Substitutions in an antibody Fv modelled against a DUF427 domain-containing protein

The target was a DUF427 domain-containing protein. Its site was made up mostly of loops and strands, with a short stretch of helix, and mixed charged side chains with nonpolar ones.

Target sequence: MAKAMWNGQTVAESESFETVEGNIYFPEESVKREFLRPSSTSSSCPWKGQARYFTLLVDGQENPDAAWYYPDPKPAARSVKHHIAFWRGVEVSK

Starting Fv: VH: QVQLPESGPRLVKPSETLSLTCSVSGETFKKSDILYTWIRQHPGKGLEWIGNIAGSGRTIYSPSLKTRLTISIDTSKNQFYLRLNSATAADTAVYYCARRVIYIDDDTGVTQYREVWGQGTTVTVSS VL: DIVMTQSPLSLPVTPGEPASISCRSSQSLLKNGVRTYLDWYLQKPGQSPQLLIYLASNRASGVPDRFSGSGSGTYFTLKISRVEAEDVGVYYCMQSLNGPRTFGQGTKVEIK

A model of the two together, with the target as the first chain:
Amino acid sequence: MAKAMWNGQTVAESESFETVEGNIYFPEESVKREFLRPSSTSSSCPWKGQARYFTLLVDGQENPDAAWYYPDPKPAARSVKHHIAFWRGVEVSK
Amino acid sequence: QVQLPESGPRLVKPSETLSLTCSVSGETFKKSDILYTWIRQHPGKGLEWIGNIAGSGRTIYSPSLKTRLTISIDTSKNQFYLRLNSATAADTAVYYCARRVIYIDDDTGVTQYREVWGQGTTVTVSS
Amino acid sequence: DIVMTQSPLSLPVTPGEPASISCRSSQSLLKNGVRTYLDWYLQKPGQSPQLLIYLASNRASGVPDRFSGSGSGTYFTLKISRVEAEDVGVYYCMQSLNGPRTFGQGTKVEIK
């Protein structure tokens, strides 16, 4: 069971997940969408493709760009399509 | 125009429960975007944070008041409440409620805080 | 708990001149290398407090640009570039890093 926690709330929890480069990628359906807000931030990975971000907003506190995903991953990273990963102080455990 | 009137008994006897209601007017917001707060100010003193409640109902309390304190919310009435048990003269203060809303611009991702406070109500704890 | 210490506690000012208030926290208010959870409030005589500055340096809506906030870590400053008569009142810093919030003691700004 993988779990992601921010500001005292579970933001994602799933038995099924992908692990890539030490990061846990949660199925997008296991992520609480009520905590996600749009972000214009993007970044690029040579073998995963272009990453997009969400800001977390939980109980009146925001964490900018604390979630990322690959909407159209390159072939070597197809396993993370429809998955969301977390960083910037989001507590992630297995 | 958003208003946050505080209401409740202005005189409370020692050992009884101090109870206040904050009534919130204006537009509704997503639960995760809102934080409601109680603050008090003793006569001639500075501000003391009492506690807050999120739109989700999750609370955080001042450690010094935690054992006597309950903050709750009724979203259907747009009200949130303060209960402070076992009142003493040391609880005499002006009590404020406040609402903070976090706006995140859909296009830029820029965060803005919007915060409104009630006018305050004086509560006296006396025999 | 995070202790917030303001200096000075009393600040007499002359209109048109600059003013500066400092706030020190007992621990860093920077979270995850991204946000600094320090707010400034003004309570004018006979009024409720109002948010002035949030996240160390952002002016709240309607706050004149003569107010500015700066600082990081444990030391923060509120500056008024040219004090006006309506700026009198008590200024508070407040931390909102995690869990319980705490206010500084307040700085009373008054016309000398």

All structures and binding outcomes here were predicted in silico, and none was measured. Binder residues carry the prefix HC (heavy chain) or LC (light chain), and unprefixed residues belong to the target. Numbering is sequential along each chain and follows no antibody scheme.

In the starting model, HC D33 formed a salt bridge with target R37, CDR-H2 gathered around D59, and CDR-H3 lay over L57. CDR-L1 reached W6, Q61, E62, P64 and R88. Each mutant was made from the running best, initially this design.

The mutant carrying HC K30W and HC D107T was predicted to perform worse against the target than the running best. Tryptophan removed a positive charge from beside target R37 but found no stable contact, while HC 107 only grazed S40 before and after. Relieving the apparent repulsion brought no net benefit in this pair, and the contacts did not explain the decline.

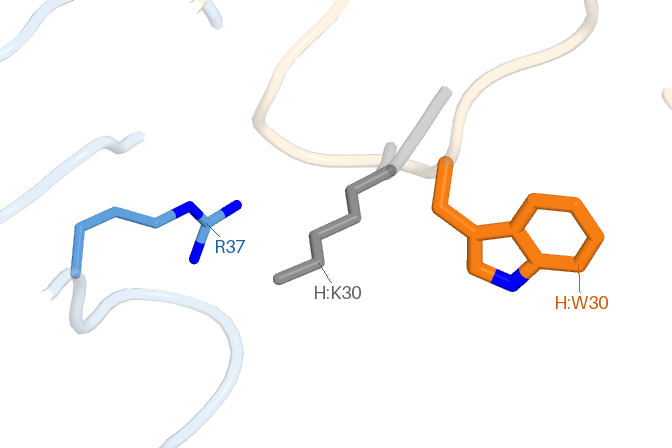
HC K30W near target R37, with the old side chain in gray, the new one in orange and the target in blue. Dashes in these pictures mark polar contacts in a single prediction; the text follows the consensus of the predictions, so the two can differ.

The binder with HC A54L and HC D106S was a far weaker predicted hit than the running best. Leucine still rested on target D59, and serine settled against P38. Although hydrogen bonds appeared elsewhere, HC S32 lost its contact with F35 and its backbone hydrogen bond to G60. The bulkier leucine may have displaced the neighbouring CDR-H1.

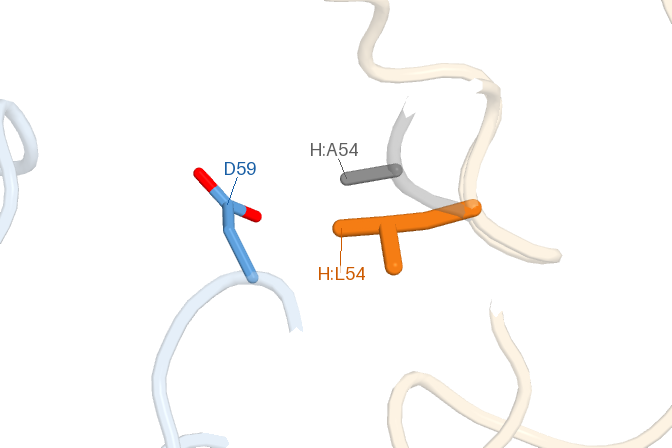
HC A54L beside target D59.

The form with HC S56K and LC V34E was modelled to grip the target far less tightly. HC 56 exchanged a hydrogen bond to target D59 for a salt bridge with target E34, and LC 34 exchanged packing against P64 and R88 for a salt bridge with R88. Exposed ion pairs compete with water, so these may not have repaid the contacts they replaced.

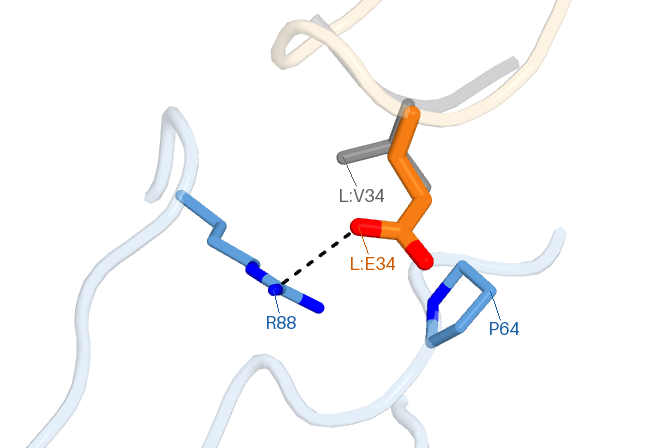
LC V34E with target P64 and R88.

Against the target, the mutant with HC Y113K and LC R35F was computed to perform far worse than the running best. Phenylalanine lay against target P64 and R88 but gave up the arginine's salt bridge to E62, which paired with the new HC lysine instead. LC V34 also lost contact with P64. Either substitution could have caused the decline.

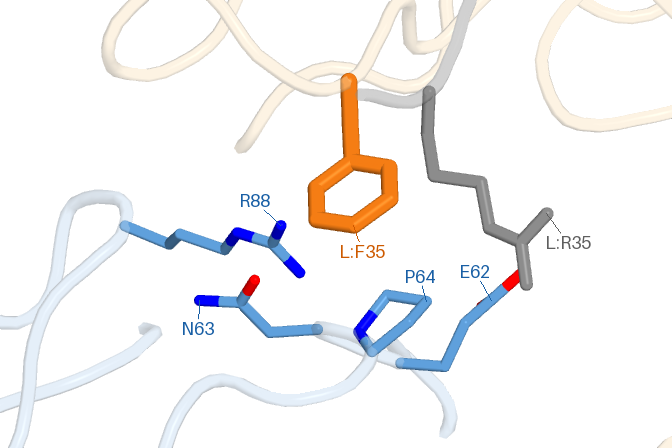
LC R35F with target E62, N63, P64 and R88.

With LC V34G and LC R35Y, the binder was a stronger predicted hit and became the running best. Glycine gave up the valine's contacts with target P64 and R88. Tyrosine covered both and hydrogen-bonded to R88, at the cost of the salt bridge to E62. The LC G33 backbone also bonded to R88, and HC Y113 closed onto E62. Removing the valine may have made room for the ring, although neither substitution was tested alone.

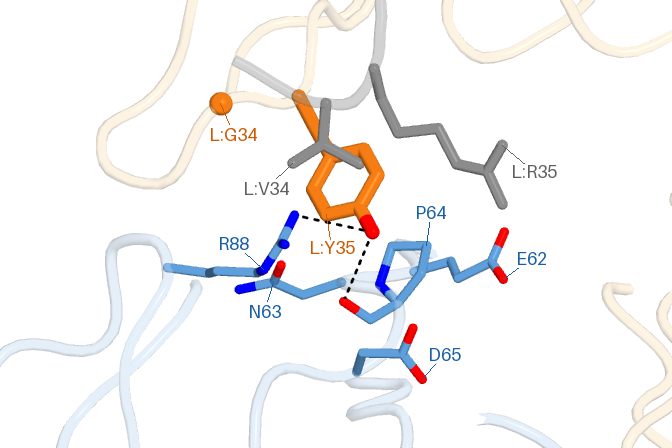
LC R35Y and LC V34G with target E62, N63, P64, D65 and R88.

The form combining HC S56A, HC Y113V, LC Y35M and LC N98Q was expected to hold the target far less tightly. The replaced side chains had hydrogen-bonded to target D59, E62, R88 and Q61, respectively. The mutant could not be placed reliably on the target, so its contacts were unknown, but losing several hydroxyl groups and both aromatic rings was a plausible cause.

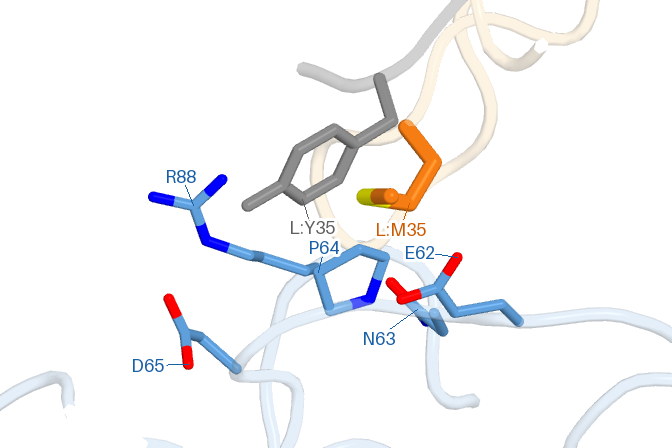
LC Y35M, laid onto the earlier design's pose, with target E62, N63, P64, D65 and R88.

The mutant with HC I104V and LC N32S was predicted to perform worse than the running best. Valine kept the isoleucine's contacts with target R37 and P38, and LC 32 remained at the fringe of R88 and G89. Both side chains became smaller, but the contacts offered no clear explanation.

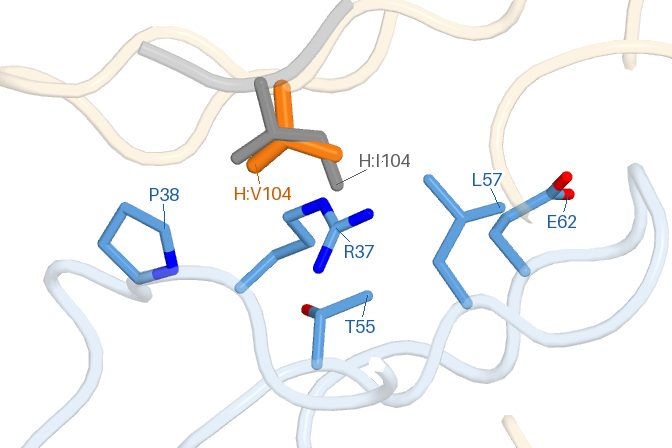
HC I104V with target R37, P38 and L57.

The binder with HC I102L, LC N32S, LC S96M and LC L97Y was a far weaker computed hit. HC I102 had rested on target L57 and Q61, the LC S96 backbone had bonded to Q61, and the other two positions had been peripheral. No dependable binding arrangement emerged for the mutant. Altered branching over L57 or added bulk near Q61 might have spoiled the fit.

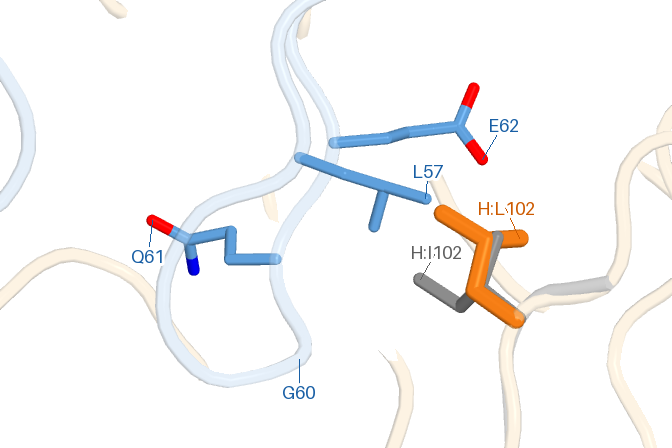
HC I102L with target L57, G60, Q61 and E62.

The form with HC G109A and LC K31R was modelled to grip the target about as tightly as the running best, and was not kept. Alanine lay against target P38 and S39, where glycine had only brushed P38. Arginine reached W6 and Q61, whereas the lysine had no stable partner. These added contacts brought no evident gain.

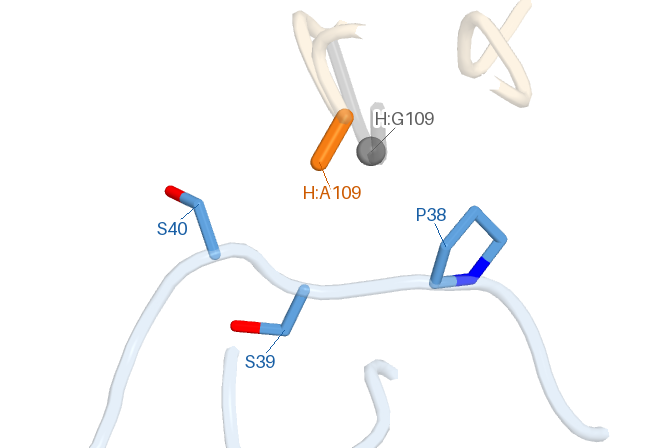
HC G109A with target P38, S39 and S40.

Against the target, the mutant with HC R100K, HC I104V, HC G109A and LC L30S was predicted to perform better, and all four substitutions were carried forward. Lysine gave the previously unengaged HC 100 a hydrogen bond to the backbone of target G60. Valine stayed on R37 and P38, alanine again met P38 and S39, and LC 30 remained without a stable contact. The valine and alanine had each appeared in a mutant that did not improve, so the gain may have depended on the other substitutions or on the combination.

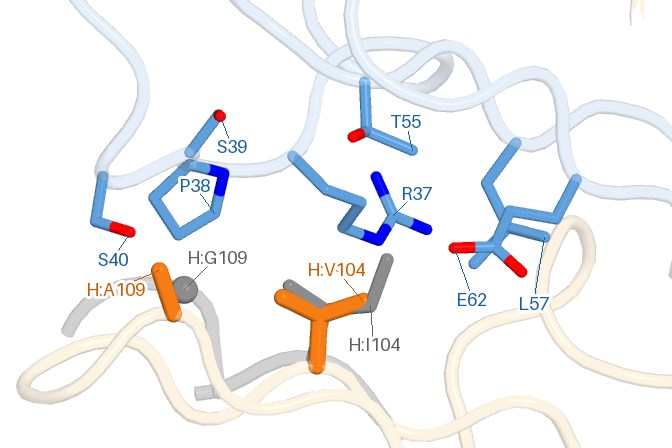
HC I104V and HC G109A with target R37, P38, S39, S40 and L57.

The binder with HC D33I and HC A109K was a far weaker predicted hit than the running best, and its position on the target was uncertain. Isoleucine could not replace the aspartate's salt bridge to target R37. Lysine put a long, charged chain where a methyl group had fitted against P38 and S39. Either change could have unsettled this side of the interface.

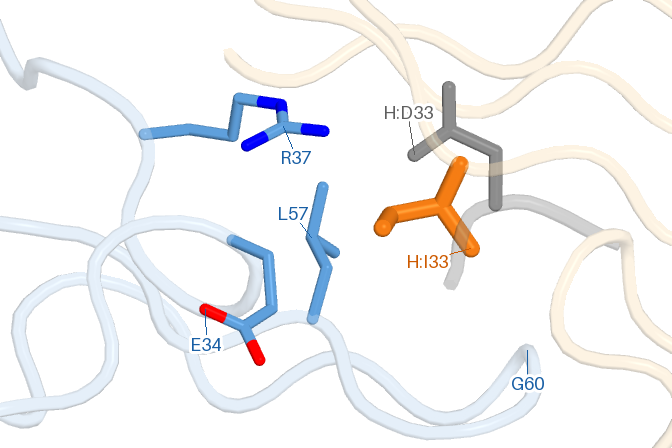
HC D33I with target E34, R37, L57 and G60.

The form with HC L35P, HC S56H, LC Y35A and LC Y54K was computed to grip far less tightly. Proline met target D59 and G60, histidine kept the hydrogen bond to D59, and lysine gained a salt bridge with E62. Alanine, however, scarcely reached P64 and R88, which the tyrosine had covered, and HC S32 lost hydrogen bonds to the target backbone. The missing ring and a proline-distorted CDR-H1 were both possible causes.

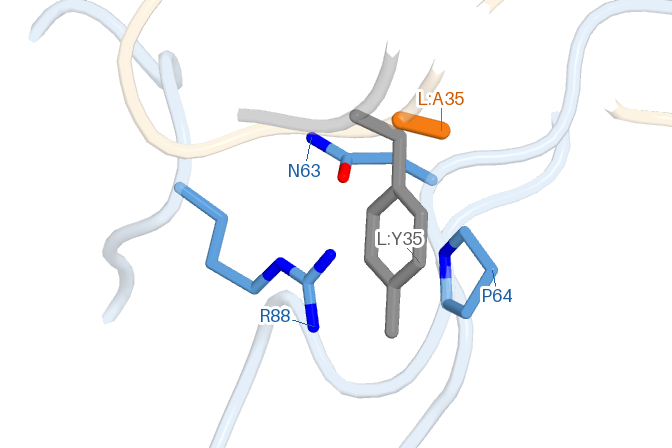
LC Y35A with target N63, P64 and R88.

The mutant with HC I34V and LC K31I was predicted to perform on par with the running best, which was retained. HC 34 stayed marginal to target D59 and G60. The new isoleucine leaned on R88, which the lysine had only skimmed, and the LC G33 backbone bonded to it, but LC Y35 lost its hold there. Gains and losses around R88 may have cancelled.

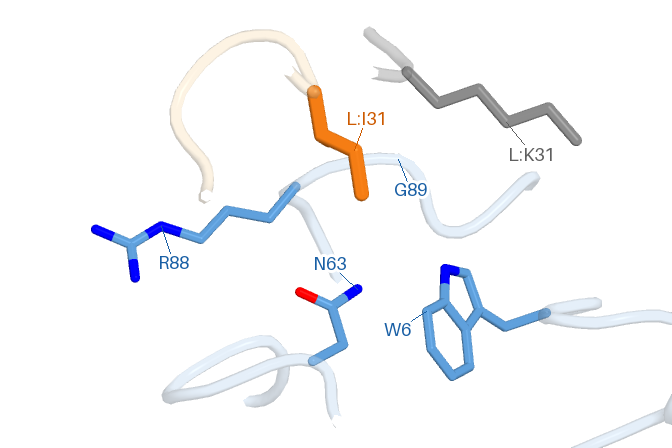
LC K31I with target W6, N63, R88 and G89.

With HC D33E and LC Y37F, the binder was a far weaker modelled hit. Glutamate preserved the salt bridge to target R37 and the contact with L57. Phenylalanine lost the tyrosine's hydrogen bond to the E62 backbone and most of its contact with Q61. HC Y113 packing on E62 and the LC N98 bond to Q61 also lapsed, though other hydrogen bonds formed nearby. This pointed to the missing hydroxyl, without excluding a cost from the longer acid.

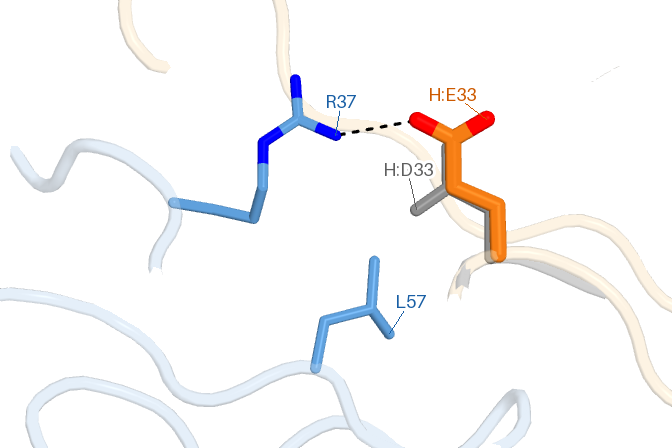
HC D33E with target R37 and L57.

The form with HC K100H and LC S96R was predicted to grip the target more tightly and became the running best. Histidine gave up the bond to target G60. Arginine kept the backbone hydrogen bond that serine had made to Q61, and added a side-chain bond to Q61 and a salt bridge with E62. Nearby, LC Y35 bonded to the P64 backbone, LC Y37 met W6, and the LC L97 backbone bonded to Q61. This richer network plausibly outweighed the heavy-chain losses, although the two substitutions were not separated.

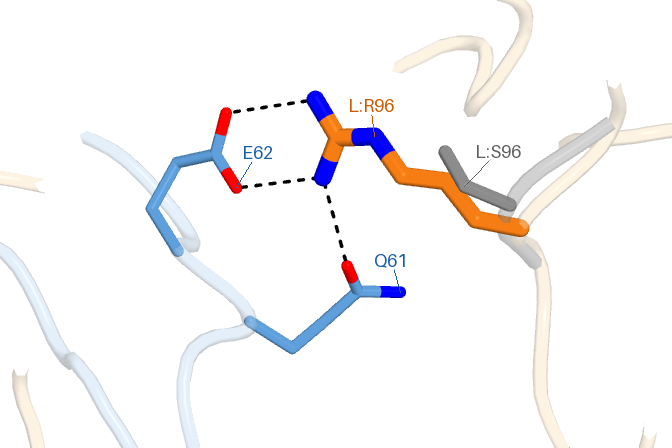
LC S96R with target Q61 and E62.

Against the target, the mutant with HC I102V and LC Y54G was expected to perform worse than the running best. Valine still lay on target L57 and E62, while glycine removed a framework tyrosine's glancing contact with E62. The contacts changed little, so thinner packing or reduced support for nearby loops was only a tentative explanation.

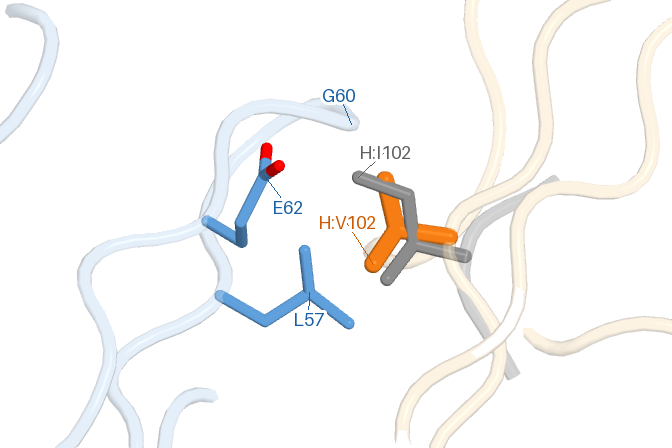
HC I102V with target L57, G60 and E62.

The overall best design carried HC R100H, HC I104V, HC G109A, LC L30S, LC V34G, LC R35Y and LC S96R. It was predicted to bind far better than the starting Fv, and its interface was modelled with confidence.

Final Fv: VH: QVQLPESGPRLVKPSETLSLTCSVSGETFKKSDILYTWIRQHPGKGLEWIGNIAGSGRTIYSPSLKTRLTISIDTSKNQFYLRLNSATAADTAVYYCARHVIYVDDDTAVTQYREVWGQGTTVTVSS VL: DIVMTQSPLSLPVTPGEPASISCRSSQSLSKNGGYTYLDWYLQKPGQSPQLLIYLASNRASGVPDRFSGSGSGTYFTLKISRVEAEDVGVYYCMQRLNGPRTFGQGTKVEIK

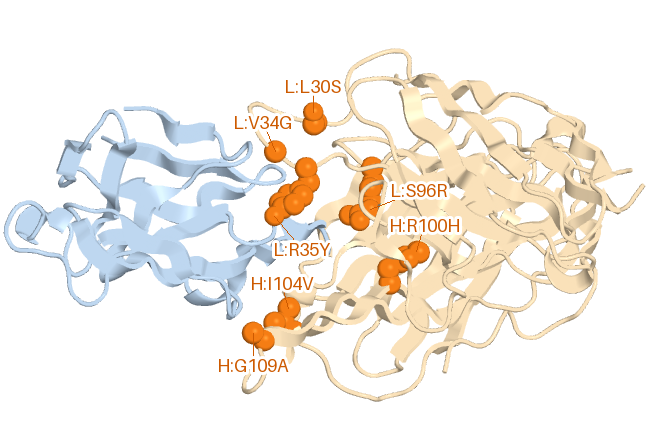
The whole final complex, with the target in pale blue, the binder in pale orange and the side chains that differ from the start as orange spheres.

On the light chain, the predictions favored side chains that combined packing with hydrogen bonds: tyrosine at LC 35 over target P64 and R88, with glycine beside it at LC 34, and tyrosine at LC 37 reaching the E62 backbone. They also favored arginine at LC 96, engaging both Q61 and E62. On the heavy chain, the favored design kept aspartate at HC 33 opposite R37, isoleucine at HC 102 on L57 and tyrosine at HC 113 on E62. The small HC A54 and HC S56 flanked D59, which paired with HC R58, and the compact, nonpolar HC V104 and HC A109 lay along P38.

The predictions disfavored mutants that enlarged HC 54 or HC 56, replaced the interface tyrosines, or altered HC D33 or HC I102 even conservatively. A new salt bridge did not rescue mutants that also gave up established packing or hydrogen bonds. Because every mutant carried several substitutions, these preferences were inferred from combinations and were not established for any single residue.